The target is a CRISPR-associated Cas6 C-terminal domain-containing protein from Eubacteriales: MAQHFKKYLCDEKTEYLKSLTIEEKTLPKKHIEKIYSITPCVIKTAMGYWKGNLSLDDYENRIKSNLIKKYNQFLQTEIDENFPIYNFIAFDNKKPVSTVVKDVELLGDKVTLVISDDEESQKLAYLALGTGIGESNSRGCGFVNFRYL

The starting binder is a 124-residue nanobody, numbered sequentially along the chain rather than by an antibody scheme: QVQLVESGGGLVQAGGSLRLSCAASERIDDTYIMGWFRQAPGKEREFVAAISWSNGRTDYADSVKGRFTISRDNNKNTISLQMNSLKPEDTAVYYCAAFDILAGGRFSDWFTHWGQGTQVTVSS

Computed backbone of the complex, before any changes:
Amino acid sequence: MAQHFKKYLCDEKTEYLKSLTIEEKTLPKKHIEKIYSITPCVIKTAMGYWKGNLSLDDYENRIKSNLIKKYNQFLQTEIDENFPIYNFIAFDNKKPVSTVVKDVELLGDKVTLVISDDEESQKLAYLALGTGIGESNSRGCGFVNFRYL
Amino acid sequence: QVQLVESGGGLVQAGGSLRLSCAASERIDDTYIMGWFRQAPGKEREFVAAISWSNGRTDYADSVKGRFTISRDNNKNTISLQMNSLKPEDTAVYYCAAFDILAGGRFSDWFTHWGQGTQVTVSS
């Protein structure tokens, strides 16, 4: 899994994302249909795993807010948050998925996001290919693969 | 378990309109997404439109954007597809489908509940 993720990220989408983070000049014309977790997407709560502690609406808001913050920090912007980013979320896991980094277990989910086709949502989807979704990306959580339309 | 029944198909001239309906046999949980797919003779089944049961967010195939509108009625356990400006290329069997976003599984197999379909024929 991590080996496949790193190889895929080093191919075409990773080079595109690096270009985007420095200058917003070369967005691919191809629209992303979906992004889906390769490593668990983690949203931390004071009580641990989100299910039973956050509503689905709160969980989705955390996913969206987190990605918008990454976008704004990376590109030094303050984008309008009045766009959907994705239209649908689905959970590919039936039970929490653990990942262990330096003896710390983090519980997350394997999610798929069906990306909206408006330009701002597409920019955030492309950013997510490099940054991941959710929290603890520096510990390997929340990295995603994708599918074009 | 959940049964889906389509209605409203028929024959219509190009440029015309048609409204499909799909009824579910049981109350649909807020975690469901429902939608429409279609299959023309000799072609693979393709996505048309979908709507989230909880919040009404929608998505459409490029080929139908601006012409088709999906809607839901949570009280009646139904979705509808309003099809305007119909073209001969829209001729197909239209299937209602549904899945639970929390059921798990591979994203390629998301839609696990299917209706039997209703024929739409658009004459030129």
């Amino acid at each position: 899994m991590a080996q496949h993720f790193k190889k895929y990220l080093c191919d075409e989408k990773t080079e595109y994302l690096k270009s985007l983070t420095i200058e917003e000049k070369t967005l691919p014309k191809k629209h992303i249909e979906k992004i889906y977790s390769i490593t668990p997407c983690v949203i931390k709560t004071a009580m641990g795993y989100w299910k039973g502690n956050l509503s689905l609406d709160d969980y989705e808001n955390r996913i969206k807010s987190n990605l918008i913050k990454k976008y704004n920090q990376f590109l030094q912007t303050e984008i309008d948050e009045n766009f959907p980013i994705y239209n649908f979320i689905a959970f590919d896991n039936k039970k929490p998925v653990s990942t262990v980094v330096k003896d710390v277990e983090l519980l997350g989910d394997k999610v798929t996001l069906v990306i909206s086709d408006d330009e701002e949502s597409q920019k955030l989807a492309y950013l997510a290919l490099g940054t991941g979704i959710g929290e603890s990306n520096s510990r390997g959580c929340g990295f995603v693969n994708f599918r074009y339309l | 378990q959940v049964q889906l029944v389509e209605s409203g198909g028929g024959l219509v001239q190009a440029g015309g309109s048609l409204r499909l309906s799909c009824a579910a046999s049981e109350r649909i949980d807020d975690t469901y997404i429902m939608g429409w797919f279609r299959q023309a003779p000799g072609k693979e089944r393709e996505f048309v439109a979908a709507i989230s049961w909880s919040n009404g967010r929608t998505d459409y195939a490029d080929s139908v954007k601006g012409r088709f509108t999906i809607s839901r009625d949570n009280n009646k356990n139904t979705i509808s597809l309003q099809m305007n400006s119909l073209k001969p290329e829209d001729t197909a069997v239209y299937y209602c489908a549904a899945f639970d976003i929390l059921a798990g599984g591979r994203f390629s197999d998301w839609f696990t509940h299917w209706g039997q379909g209703t024929q739409v024929t658009v004459s030129s």

The site centres on a target strand running from Asn87 to Phe91. Binder Ile33 in CDR1 and Ala50, Ser52 and Asp59 in CDR2 gather around target Phe88. CDR3 forms backbone hydrogen bonds with target Phe91 and Asp92, and its aromatic side chains reach target Lys34, Tyr36, Thr112 and Val114 on other strands. Every structure and binding outcome here is predicted by computation, and none is measured.

The first mutant is p.Ala50Val, at a CDR2 alanine that rests against target Phe88. With this edit applied, binding to the target is presumably much reduced. The mutant cannot be placed reliably on the target. A likely reason is that the space beside Phe88 admits a methyl group but not a branched side chain.

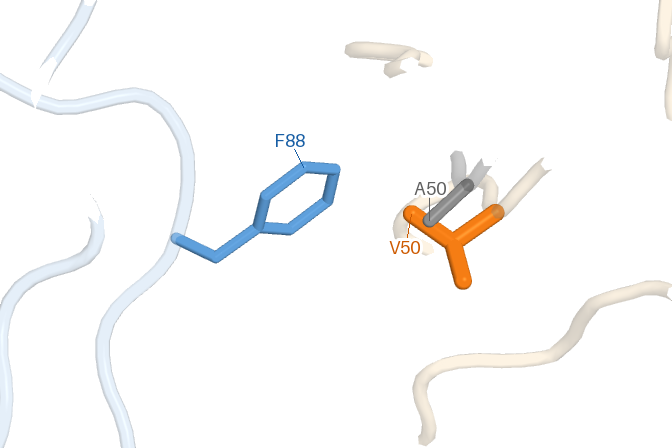
The p.Ala50Val edit beside target Phe88, with the old side chain in gray, the new one in orange and the target in blue. The close-ups each come from a single predicted structure, whose polar contacts are dashed; the text goes by what most predictions agree on, which may be fewer bonds.

Binder Ile101, changed in p.Ile101Leu, touches target Leu56, Ile89 and Ala90 and shares a backbone hydrogen bond with Phe91. Computed against the running best, still the starting design, the outcome is strongly negative for binding. No dependable complex emerges. Since the two residues match in size and hydrophobicity, the position of the branch probably matters.

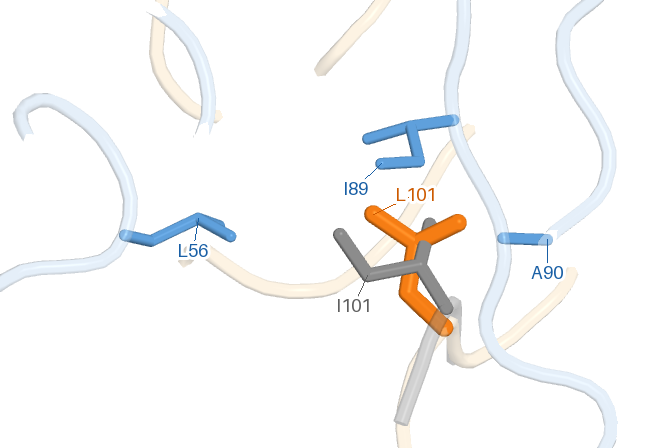
The p.Ile101Leu mutant laid onto the earlier pose, with target Leu56, Ile89 and Ala90.

The edit p.Phe107Tyr adds a hydroxyl to a CDR3 ring lying against target Lys34, Tyr36 and Thr112. This mutant is expected to bind about as well as the running best, and it is not kept. Tyr107 only grazes Lys34 and Thr112, and binder Phe99 loses contact with target Ala90, suggesting that some of this packing is dispensable.

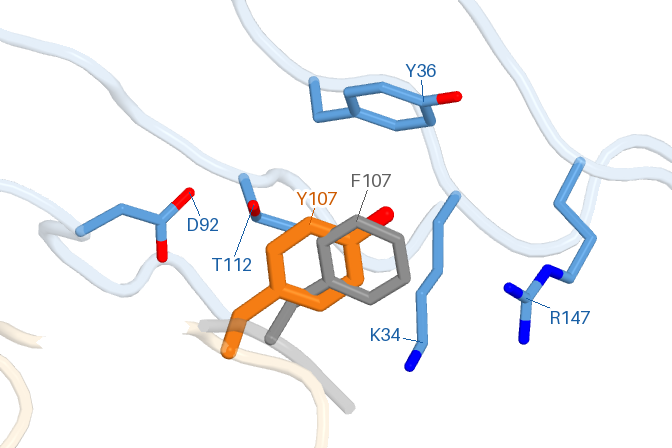
The p.Phe107Tyr edit among target Lys34, Tyr36, Asp92, Thr112 and Arg147.

Here p.Phe99Tyr/p.Phe107Ile is examined, changing the same ring together with binder Phe99, which touches target Ala90. Predicted binding is diminished by it. The binder's placement becomes uncertain. Isoleucine may cover the surface less well than a flat ring, but the new hydroxyl at position 99 could also be responsible.

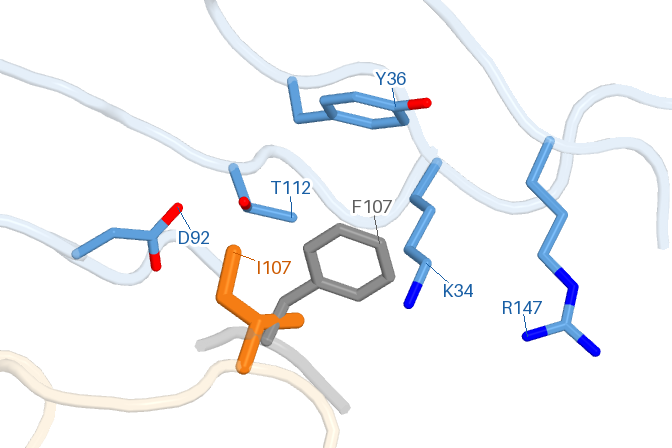
The p.Phe107Ile edit among target Lys34, Tyr36, Asp92, Thr112 and Arg147.

In p.Ala103Glu/p.Trp110Met, the binder's original alanine brushes target Lys94, while its tryptophan covers target Ala90, Thr112 and Val114. The modelled complex is far less tight than that of the running best. It has no well-defined arrangement. Losing the broad indole from a largely nonpolar patch is a plausible cause, though the glutamate's effect cannot be separated.

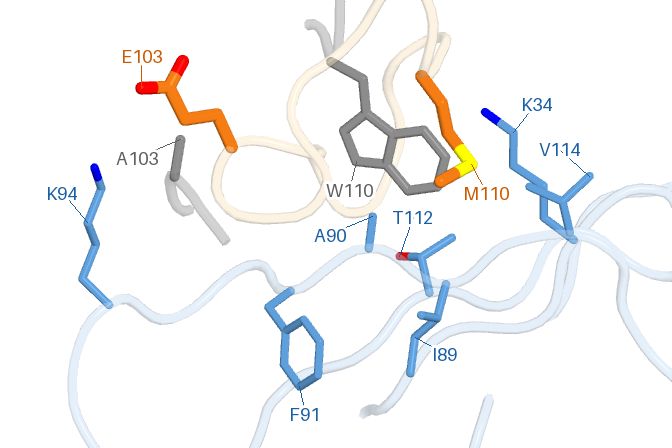
The p.Ala103Glu/p.Trp110Met edits, with target residues including Ala90, Lys94, Thr112 and Val114.

The mutant p.Ala50Thr/p.Ser52Thr enlarges two small CDR2 residues that meet target Phe88. With these edits applied, predicted binding falls sharply. The binder finds no reliable seat. Crowding by a branched residue at position 50 would fit the valine result, although Thr52 may contribute.

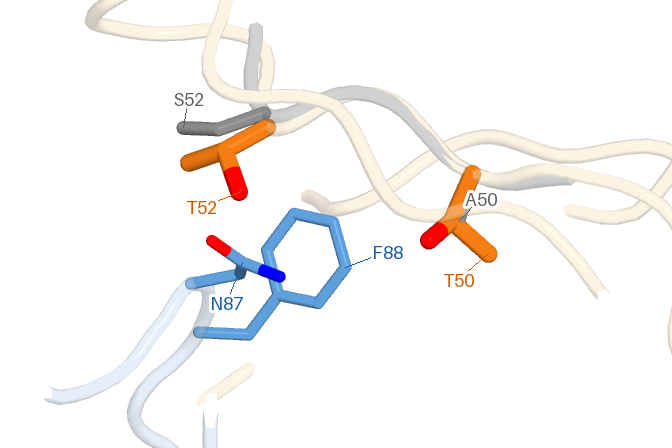
The p.Ala50Thr/p.Ser52Thr mutant laid onto the earlier pose, with target Asn87 and Phe88.

In p.Leu102Phe/p.Phe107His, the outgoing binder leucine touches target Phe91, and the outgoing phenylalanine touches target Lys34, Tyr36 and Thr112. Computed against the running best, the outcome is strongly positive for binding, and both edits are carried forward. Phe102 reaches target Trp50 and Lys51 as well as Phe91. His107 stays against Tyr36 and Thr112 and hydrogen-bonds to target Asp92 and Thr112. Wider aromatic packing and a polar ring suited to polar neighbours could each explain the gain.

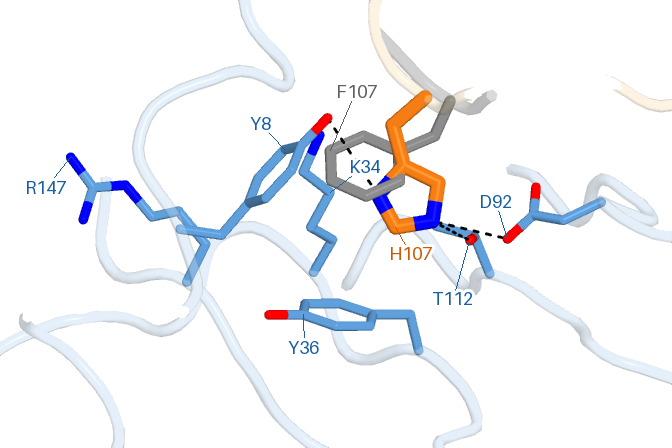
The p.Phe107His edit among target Tyr8, Lys34, Tyr36, Asp92, Thr112 and Arg147.

The mutant p.Phe102Arg/p.Ser108Tyr replaces the new ring beside target Trp50, Lys51 and Phe91, plus a binder serine with no lasting target contact. It is expected to bind far less tightly than the running best. Its position on the target is unresolved. Arginine would bring positive charge near Lys51 and give up aromatic packing, but Tyr108 may share the blame.

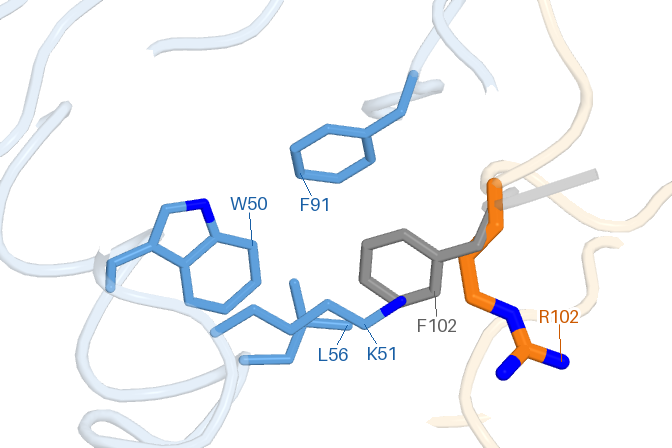
The p.Phe102Arg edit laid onto the earlier pose, with target Trp50, Lys51, Leu56 and Phe91.

Here p.Ser108Met/p.Phe111Tyr is examined, at two CDR3 positions that make no consistent contact with the target. Predicted binding is enhanced, and this mutant becomes the running best. Met108 just reaches target Arg147, and Tyr111 still has no regular partner. Binder Trp110, however, gains contact with target Lys34 and a hydrogen bond to Asp92, so either edit may act indirectly by adjusting the loop.

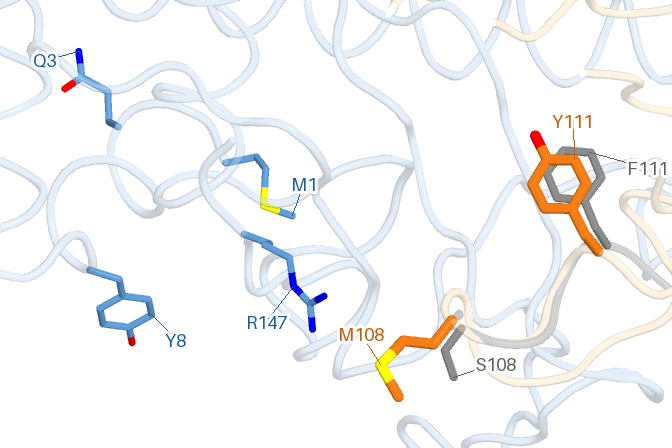
The p.Ser108Met/p.Phe111Tyr edits, with target Met1, Gln3, Tyr8 and Arg147.

The mutant p.Arg57Lys/p.Phe102Val alters binder Arg57, which lies against target Pro84 and Asn87 near the like charge of Lys64, and binder Phe102, which meets target Trp50, Lys51 and Phe91. The modelled complex is much weaker than that of the running best. No trustworthy geometry results. Valine is probably too short to span the aromatic patch, though the lysine edit is not tested alone.

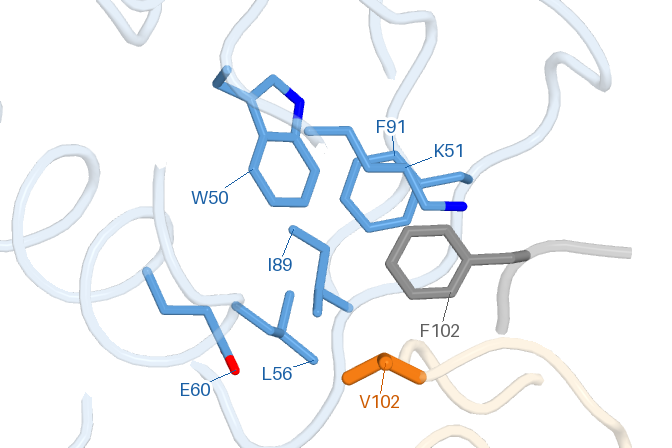
The p.Phe102Val edit laid onto the earlier pose, with target residues including Trp50, Lys51, Leu56 and Phe91.

The edit p.His107Tyr replaces a binder histidine that by now only skims target Lys34, Asp92 and Arg147. With it applied, binding is presumably maintained at about the same level, and histidine stays. Tyr107 settles against target Lys34, Thr112 and Arg147 without clear benefit, suggesting that this position accepts different rings.

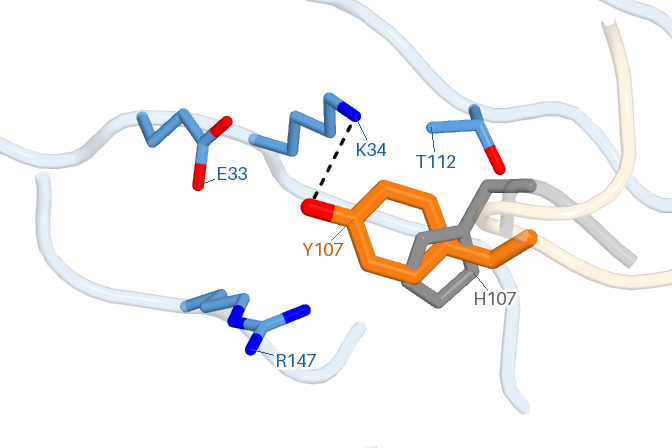
The p.His107Tyr edit among target Glu33, Lys34, Thr112 and Arg147.

In p.Ala50Tyr, an aromatic ring replaces the binder methyl group next to target Phe88. Computed against the running best, the outcome is heavily negative for binding. Tyr50 touches target Asn87 and Phe88 and hydrogen-bonds to Asn87. However, binder Ser52 and Asp59 lose Phe88, and binder Trp110 trades target Lys34 for Phe88. The large residue seems to make its own contacts at the expense of its neighbours' fit.

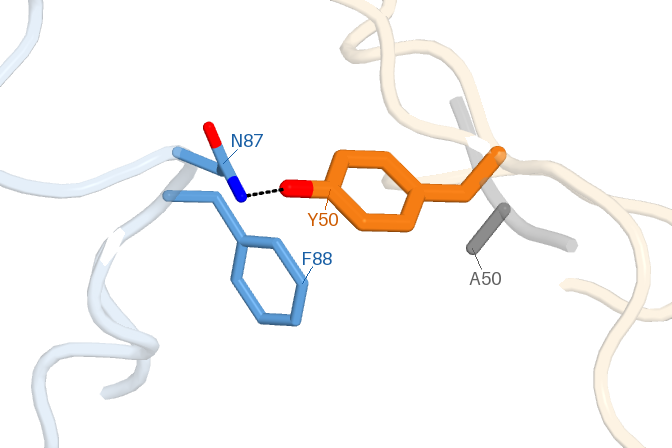
The p.Ala50Tyr edit beside target Asn87 and Phe88.

The edit p.Gly105Arg changes a CDR3 glycine whose backbone hydrogen-bonds to that of target Asp92. The mutant is expected to bind more tightly than the running best, and the edit is carried forward. Arg105 makes only glancing contact with target Phe91 and Asp92. Binder His107 gains packing with target Lys34, but binder Ile101 loses packing with target Leu56 and Phe91, and binder Trp110 loses its hydrogen bond to Asp92. A positive charge near Asp92 may help, but the contacts do not explain the gain.

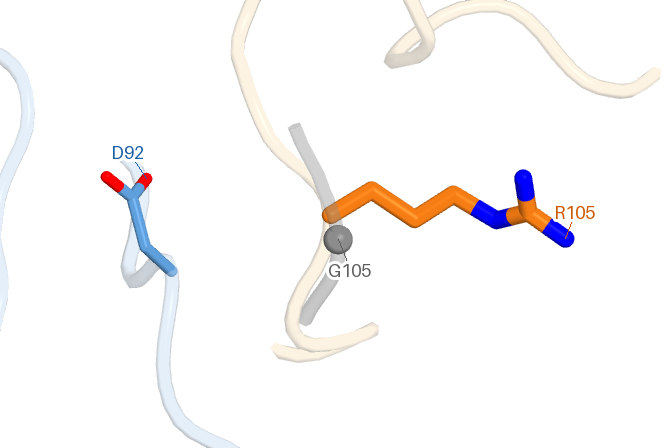
The p.Gly105Arg edit beside target Asp92.

Here p.Ala103Glu/p.Trp110Val is examined. Binder Ala103 lightly meets target Lys94, and Trp110 lies across target Lys34, Ala90, Thr112 and Val114. Predicted binding is diminished by the pair. Glu103 still only brushes Lys94, and Val110 has no persistent target contact. Elsewhere, binder His107 exchanges its packing against target Lys34 for backbone hydrogen bonds with Lys34 and Asp92, while target Asn87 gains contact with binder Arg57 and loses its hydrogen bond to binder Asp59. The uncovered patch is the likely cost, but both tryptophan replacements come with Glu103, so neither is isolated.

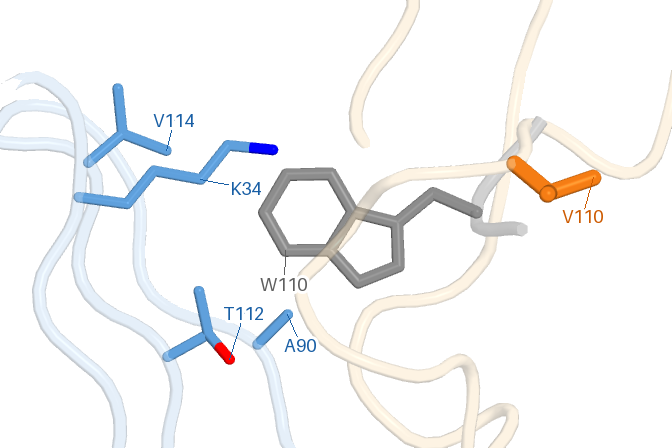
The p.Trp110Val edit, with target Lys34, Ala90, Thr112 and Val114.

The edit p.Ile101Leu is applied to the remodelled loop, where binder Ile101 touches target Ala90 and keeps its backbone hydrogen bond with Phe91. The complex is predicted to be far less tight than that of the running best. Again the binder cannot be placed with confidence. Isoleucine's beta branch may favor the extended backbone that pairs with the target strand.

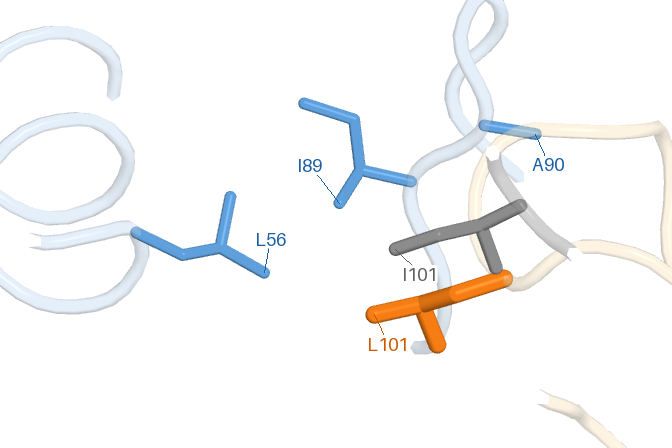
The p.Ile101Leu mutant laid onto the running best's pose, with target Leu56, Ile89 and Ala90.

The best design overall carries p.Leu102Phe/p.Gly105Arg/p.Phe107His/p.Ser108Met/p.Phe111Tyr, has a confidently modelled interface and is predicted to bind far better than the start: QVQLVESGGGLVQAGGSLRLSCAASERIDDTYIMGWFRQAPGKEREFVAAISWSNGRTDYADSVKGRFTISRDNNKNTISLQMNSLKPEDTAVYYCAAFDIFAGRRHMDWYTHWGQGTQVTVSS

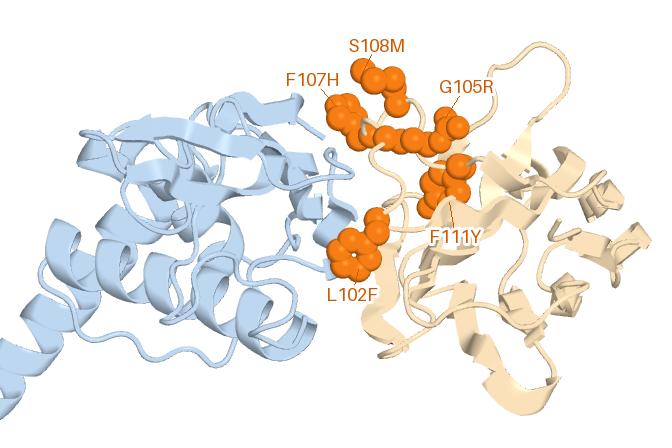
The whole final complex, with the target pale blue, the binder pale orange and side chains that differ from the start as orange spheres.

The predictions favor a binder that cups target Phe88 with Ile33, Asp59 and the small residues Ala50 and Ser52, and that pairs with the backbone of target Phe91 through Ile101 and Gly104. They favor broad aromatics nearby: Phe102 against target Trp50, Lys51, Leu56 and Phe91, and Trp110 over target Lys34, Ala90, Thr112 and Val114, although both preferences rest on paired edits. Binder position 107 accepts a ring such as histidine or tyrosine. Arginine is favored over glycine at 105, and Met108 with Tyr111 is favored as a pair, despite little direct contact. The predictions argue against enlarging binder Ala50, even for new contacts, and against leucine at 101. With less certainty, they also argue against short or positively charged residues at 102 and smaller replacements for Trp110.